# Side-chain edits in a minibinder against a CBM-cenC domain-containing protein

The target is a CBM-cenC domain-containing protein from Bacillaceae.

Target sequence: MANYIQNGGFEQSTATSTDPSPFWTGGNVQVEGNGNQLLGINNIRIDVGGFISQALFLEVGREYTFKAAVRNAGNSGGTLEIFITGNQIRSFNTGIMTREPYAFYEFDFTAINAASTLVIGHTSGSSIRLDVISVVPVKL

Starting binder sequence: NKAMMQLIMLILKEAAKFLGIKVDDEDDDMETAYSLADKVLKSLKDKKNPDFKKFADELKEIKKSGDQEGMTKLAFKMMRSYYDNQ

Predicted complex (target, then binder):
Amino acid sequence: MANYIQNGGFEQSTATSTDPSPFWTGGNVQVEGNGNQLLGINNIRIDVGGFISQALFLEVGREYTFKAAVRNAGNSGGTLEIFITGNQIRSFNTGIMTREPYAFYEFDFTAINAASTLVIGHTSGSSIRLDVISVVPVKL
Amino acid sequence: NKAMMQLIMLILKEAAKFLGIKVDDEDDDMETAYSLADKVLKSLKDKKNPDFKKFADELKEIKKSGDQEGMTKLAFKMMRSYYDNQ
């Protein structure tokens, strides 16, 4: 089983950095850690208006599950928006997300383009925390 | 805000691709974003999307104010409305 996301737990990223590289680009974000993570030593915090993005190289016509651990970093609800090239946007209400613990959010999609872009954007509410991001084929 | 501008452009480019609008590789700036949003909005209008008038009014106010947060929200709303009403 292959995870098509690289650096999905931000373990290769530099703690405290506002640059989520390698493999991720983004803005209005910070690699945290320091107990804010679900797994390993790091996580990403996405502030309002912020995003992370990663190029994916998928098998066209194949089904995948996107999955991420998410929690609210504050008390105000808003929206987390996720999309992959050629697929509909998936939206999650951050107002139902607790500060503790992380919960997993997921959806299935069919790859439309071999070279695709994953975008995870945060448009309103308190900052959010993400960890353990994966894209894995539905069928092994 | 540079990060917000990048996000606006990513959303609008993806919406344009889905709507079959040709997207050139141009600089990420608000003027380019407004132009692309106008094209997306025109496509929604041509498809008789029920929200296009509200989005047009929002874009008009955003152009006056330069509200980047509002532009980000509008870009997501347009893309979502297209999916919801096709």

All structures and effects on binding described here are computed predictions, not laboratory measurements.

## 1. What does F76K do to binding?

F76K is predicted to impair binding severely compared with the starting design, which remains the reference, meaning the best design so far. In binder helix 4, F76 rests against target E81, I89 and T123. With lysine there, the binder cannot be placed reliably on the target. Lysine could in principle pair with target E81, but a flexible, charged chain probably makes a poor substitute for a broad nonpolar ring.

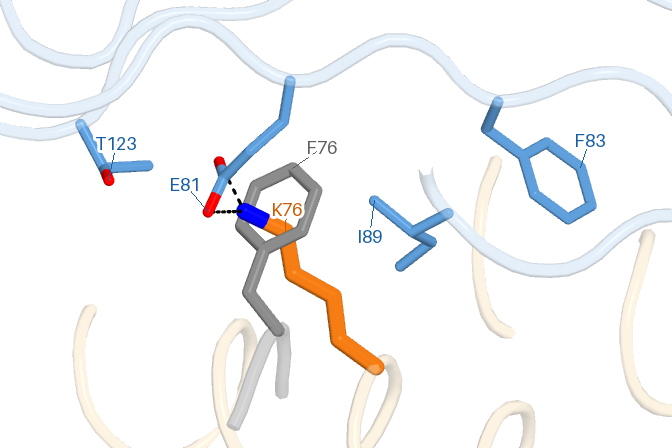
Binder edit F76K, with the old side chain in gray, the new one in orange and target E81, F83, I89 and T123 in blue. The close-ups each come from a single predicted structure, whose polar contacts are dashed; some don't hold up in repeat predictions, and the text doesn't count them.

## 2. How does T72H fare?

Predicted affinity falls sharply with T72H, and the reference stands. Binder T72, in helix 4, only grazes target T123, yet the histidine variant has no dependable binding geometry. There may be too little room here for a rigid imidazole ring.

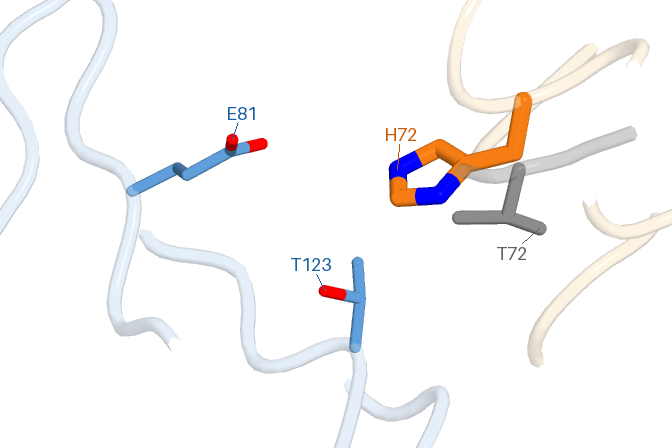
Binder edit T72H beside target E81 and T123.

## 3. What happens with N1D/M79L?

N1D/M79L is predicted to improve binding and becomes the reference. At the binder's N-terminus, a faint contact with target N28 turns into a hydrogen bond. In helix 4, L79 lies against target F83 and I89, as methionine does, and the less flexible leucine may suit this nonpolar patch. Binder E14 also gains a hydrogen bond to the backbone of target G86, and binder F76 reaches target F83. This variant alone cannot separate the two edits.

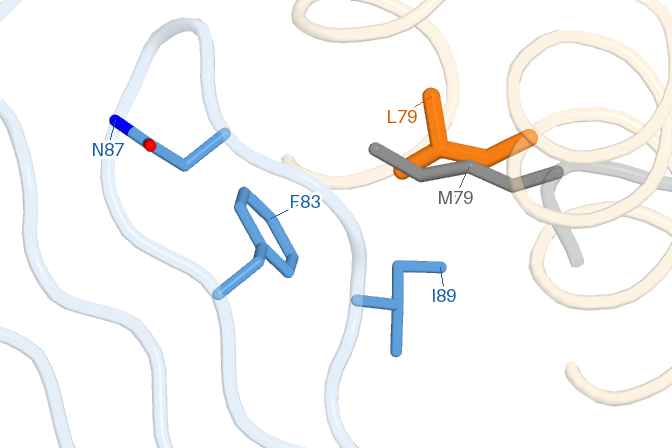
Binder edit M79L with target F83, N87 and I89.

## 4. What is the effect of E69Y/L79I?

The E69Y/L79I variant is expected to be a weaker binder, so neither helix 4 edit is kept. In the reference, binder E69 brushes target T123 and binder L79 covers target F83 and I89. The variant has no trustworthy placement to compare with this. The bulk of tyrosine or the branching of isoleucine close to the backbone could be responsible.

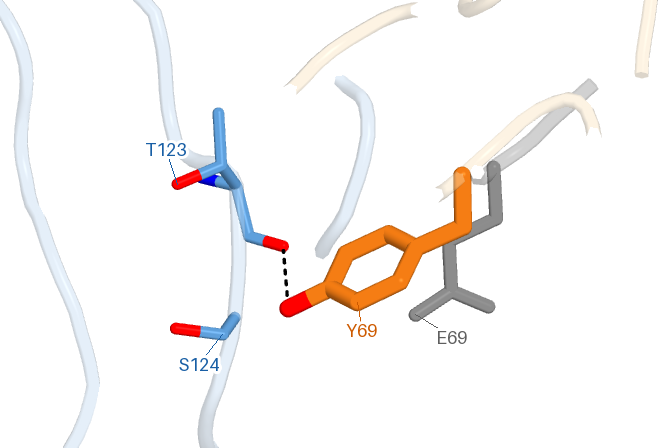
Binder edit E69Y near target T123 and S124.

## 5. How does T72N affect binding?

T72N is predicted to be damaging, and threonine stays. Asparagine keeps the light contact with target T123 and also skims target G49. Farther away, binder E14 and Y83 lose their hydrogen bonds to the target backbone at G86 and N87, respectively, and binder F76 parts from target F83. The more polar side chain may alter how helix 4 settles on the target.

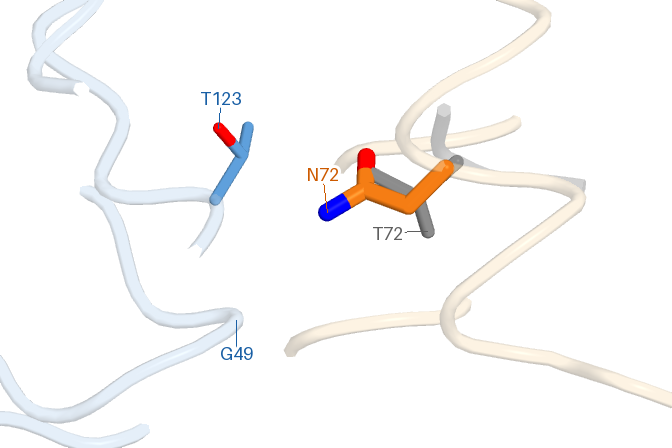
Binder edit T72N with target G49 and T123.

## 6. What comes of T72L/F76L?

With T72L/F76L, predicted affinity falls and the reference is unchanged. Binder L72 sits more firmly on target T123 than threonine does, and binder I11 gains contact with target F83. However, binder L76 keeps target E81 and T123 while losing the hydrophobic F83 and I89. Losing the ring's reach is a plausible cause, in line with F76K, although T72L may contribute.

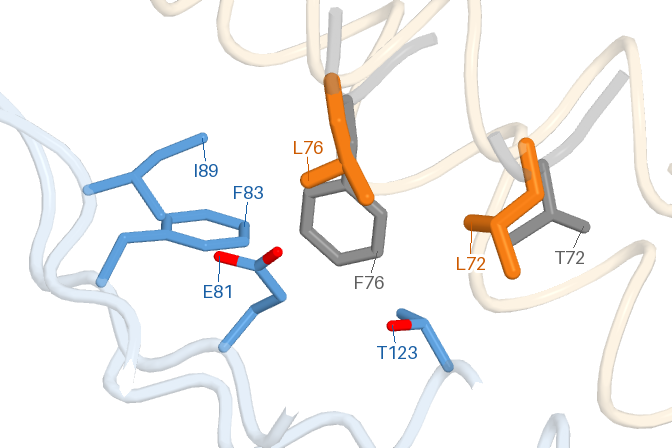
Binder edits T72L/F76L among target E81, F83, I89 and T123.

## 7. What does L10I do?

L10I is predicted to be advantageous and joins the reference. In binder helix 1, the preceding reference's leucine leans on target F51, whereas isoleucine engages both F51 and V119. The two side chains are equal in size, so the gain probably comes from a shape better matched to this hydrophobic patch on the target's strands.

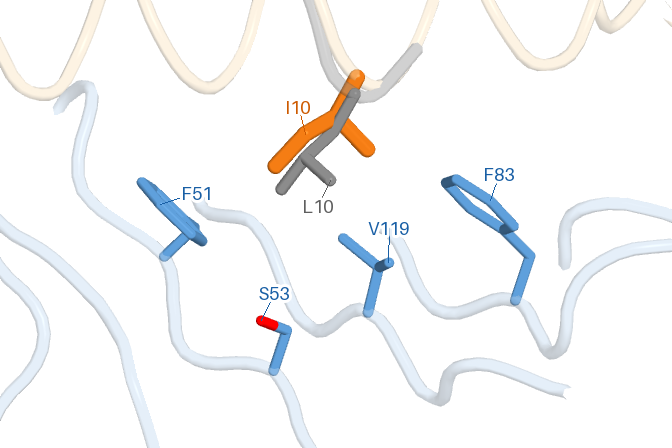
Binder edit L10I facing target F51, S53, F83 and V119.

## 8. How does I10V compare with the reference?

I10V is expected to give a much weaker binder, so isoleucine is retained. Binder I10 spans target F51 and V119, while the valine variant finds no convincing bound arrangement. Valine has the same branching but one carbon fewer, which suggests that this position needs reach as well as shape.

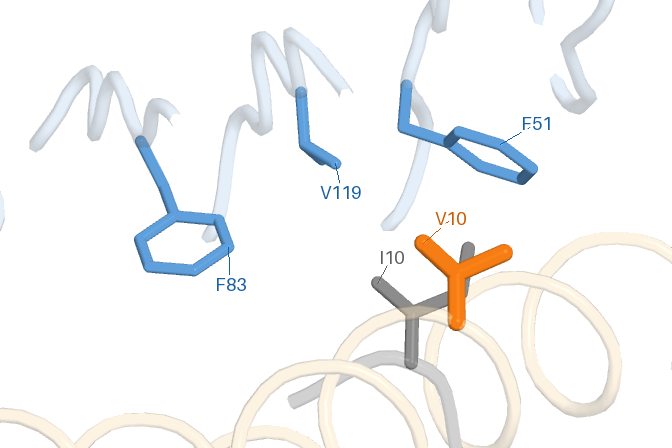
Binder edit I10V with target F51, F83 and V119.

## 9. What happens with D1N?

D1N is predicted to be tolerated, with essentially no change, and the reference keeps D1. Either side chain at the binder's N-terminus can hydrogen-bond to target N28, so the negative charge seems unnecessary. This reversal points to M79L as the likelier source of the gain from N1D/M79L.

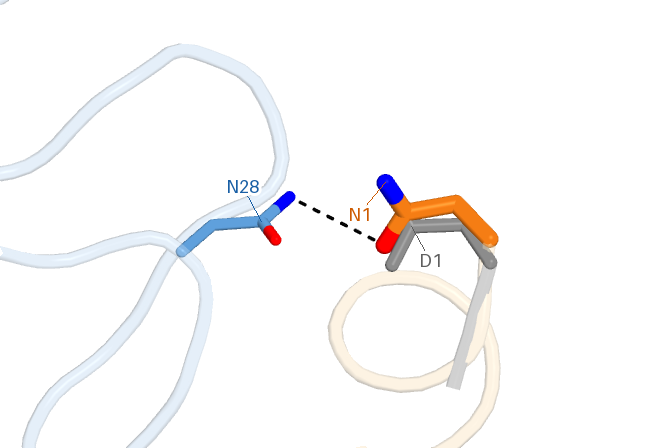
Binder edit D1N next to target N28.

## 10. What is the effect of K73T?

K73T is predicted to impair binding and is not carried forward. Binder K73, in helix 4, lightly touches target T123 and S124, whereas threonine makes no lasting contact. The reference's salt bridge between binder R80 and target E81 also disappears. Threonine may be too small and polar to support this edge of the interface.

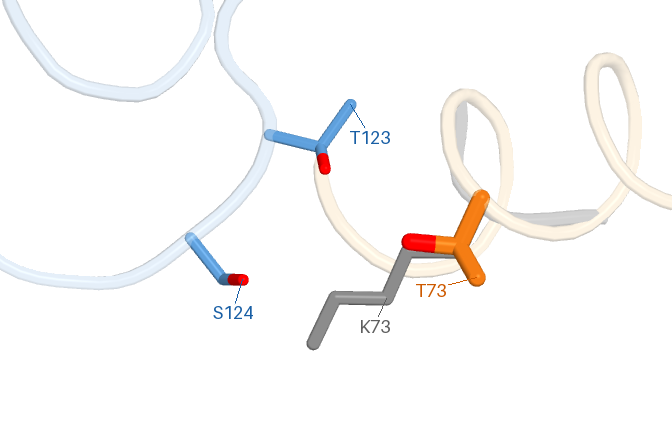
Binder edit K73T near target T123 and S124.

## 11. How does I11V fare?

Predicted affinity rises markedly with I11V, and this variant becomes the reference. In binder helix 1, I11 has no persistent target contact, and valine only just meets target F83. Binder L79 also regains its packing against F83, a contact that varies between predictions. These small changes do not fully explain so large a gain. One possibility is that a smaller side chain lets helices 1 and 4 settle better around the target's ring.

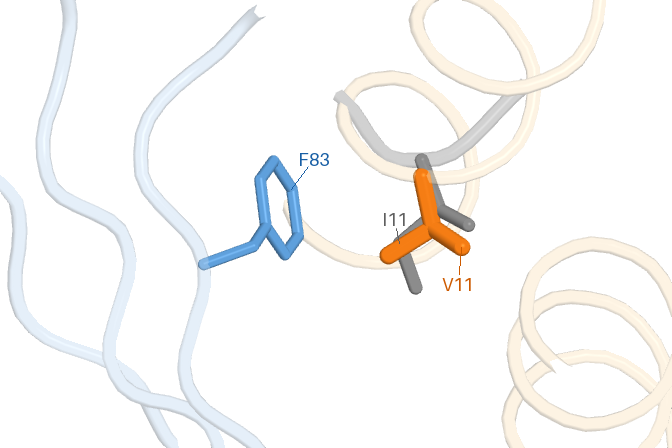
Binder edit I11V beside target F83.

## 12. What does F18V do to binding?

The F18V variant is expected to be a stronger binder and takes over as the reference. Binder F18, in helix 1, presses on target G86, which valine only brushes. Binder Y83 now hydrogen-bonds to the target backbone at G86 in place of Q88, and binder R80 gains packing against target I89. Removing the bulky ring may let this target loop fit more closely against helix 4.

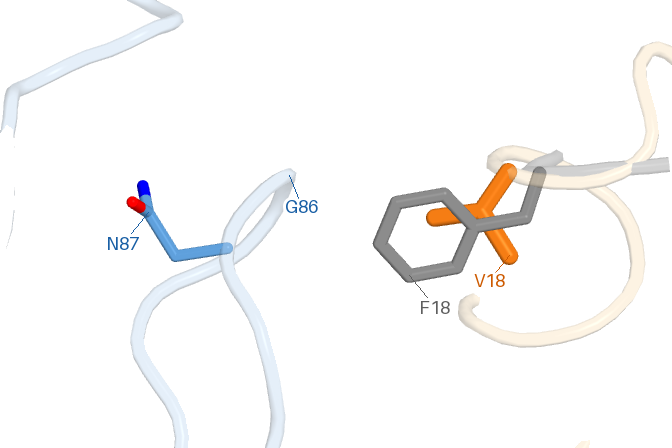
Binder edit F18V by target G86 and N87.

## 13. What comes of K73I?

K73I leaves predicted affinity about the same, so the reference keeps lysine. In this reference, binder K73 rests on target T123, and isoleucine touches it more lightly. A positive charge therefore appears dispensable. Isoleucine branches just as threonine does, so its larger nonpolar surface may explain why it fares better than K73T, though the two edits are made on different references.

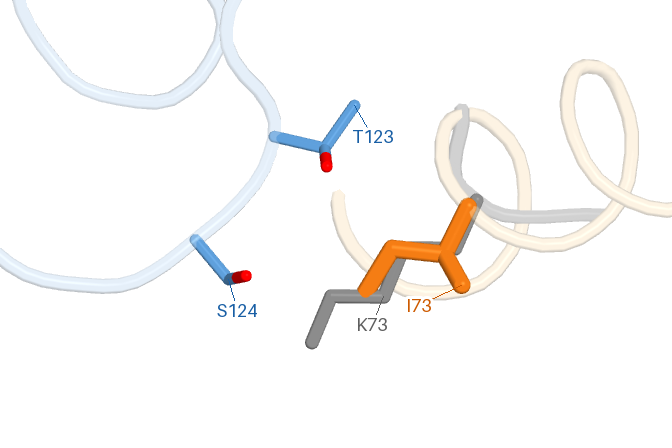
Binder edit K73I with target T123 and S124.

## 14. How does K17F affect binding?

K17F is predicted to be tolerated without a clear benefit, and it is not kept. Binder K17, in helix 1, has no stable target partner. Phenylalanine lies against target T85 and G86, and binder V18 also makes firmer contact with G86. The added packing may count for little because it falls on a loop at the rim of the site.

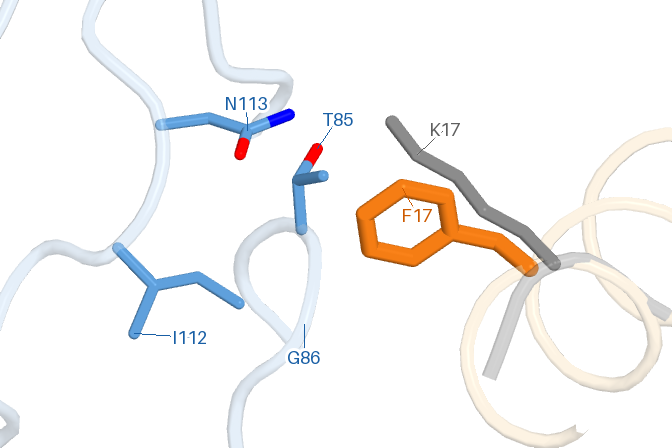
Binder edit K17F near target T85, G86, I112 and N113.

## 15. What happens with Y83L?

Y83L is predicted to be highly damaging, and tyrosine stays. From helix 4, binder Y83 hydrogen-bonds to the backbone of target G86 and N87 while lying against N87 and Q88. Leucine retains only the contact with Q88. The loop's exposed backbone seems to call for a side chain that offers both a flat surface and a polar group, and leucine has neither.

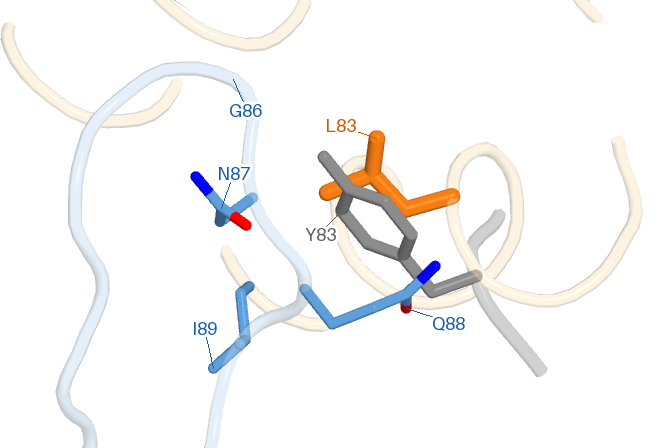
Binder edit Y83L with target G86, N87, Q88 and I89.

## 16. What is the effect of A3V/R80K?

Predicted affinity holds roughly level with A3V/R80K, and the reference stands. In binder helix 1, valine keeps alanine's contacts with target G27 and N28 and adds F51. In helix 4, lysine stays against target I89 but lacks arginine's salt bridge to target E81 and hydrogen bond to target S91. Both edits may be neutral, or a gain from one may offset a loss from the other.

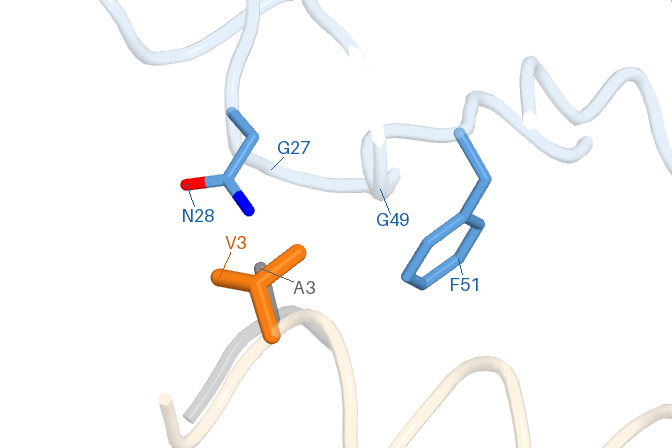
Binder edit A3V among target G27, N28, G49 and F51.

## 17. How does L7F/S43G fare?

L7F/S43G is predicted to impair binding, and both edits are dropped. Binder L7, in helix 1, sits on target F51, while phenylalanine spreads over target G49, G50, F51 and G121. Binder position 43, in helix 2, has no consistent target contact before or after. The ring may crowd the interface, or glycine may destabilize helix 2, and the two effects cannot be told apart here.

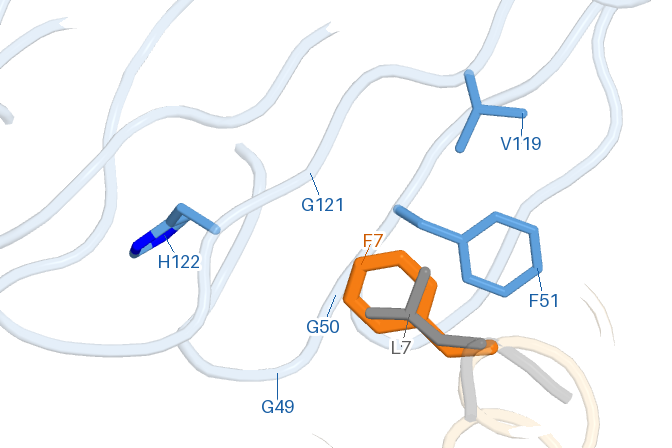
Binder edit L7F with target G49, G50, F51, V119, G121 and H122.

## 18. What does L7G do?

Predicted affinity falls steeply with L7G, so leucine is retained. Glycine scarcely reaches target F51, and the binder shifts on the target. Binder D1 loses its hydrogen bond to target N28, binder A3 leaves target G27 and N28, and binder F76 picks up target V119 and G121. Leucine probably holds helix 1 in register, whereas glycine leaves a gap and may loosen the helix.

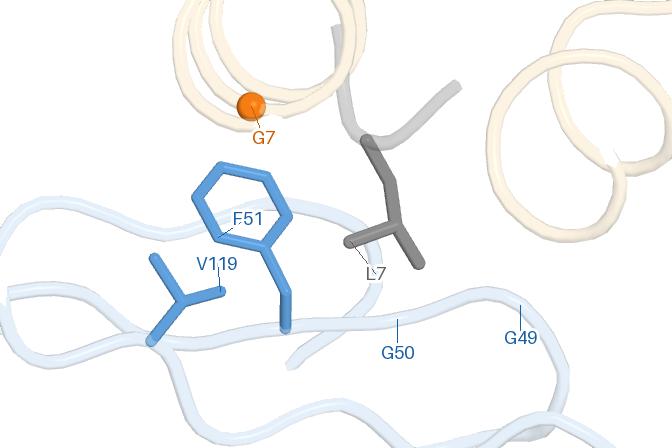
Binder edit L7G facing target G49, G50, F51 and V119.

## Which design is best overall?

The reference established by variant 12 is the best of the series. It carries N1D/L10I/I11V/F18V/M79L and is expected to be a much stronger binder than the starting design, with a confidently predicted interface.

Final binder sequence: DKAMMQLIMIVLKEAAKVLGIKVDDEDDDMETAYSLADKVLKSLKDKKNPDFKKFADELKEIKKSGDQEGMTKLAFKMLRSYYDNQ

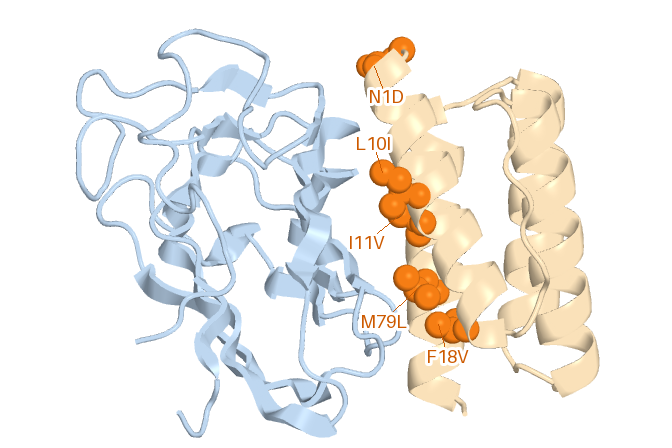
The whole final complex, with the target in pale blue, the binder in pale orange and side chains that differ from the start as orange spheres.

## What does this target want from a binder?

The predictions favor closely fitted hydrophobic side chains over the target's strand residues F51, F83, I89 and V119. Binder helix 1 supplies leucine at 7 and isoleucine at 10, and helix 4 supplies phenylalanine at 76 and, on less direct evidence, leucine at 79. Beside these, valine is preferred to the larger starting residues at binder positions 11 and 18.

Around this core, the predictions favor tyrosine at binder position 83, hydrogen-bonded to the target loop at G86 and N87, and threonine at binder position 72. Binder E14 also bonds to that loop, and binder R80 reaches target E81 and S91, although no variant isolates the value of either. There is more latitude at binder positions 1 (aspartate or asparagine), 17 (lysine or phenylalanine) and 73 (lysine or isoleucine).

The binder changes to avoid, by these predictions, are removing the side chain at 7, shortening it at 10, replacing the rings at 76 or 83, and placing histidine or asparagine at 72 or threonine at 73. Extra contact alone does not reliably raise predicted affinity, and fit appears to matter more than bulk.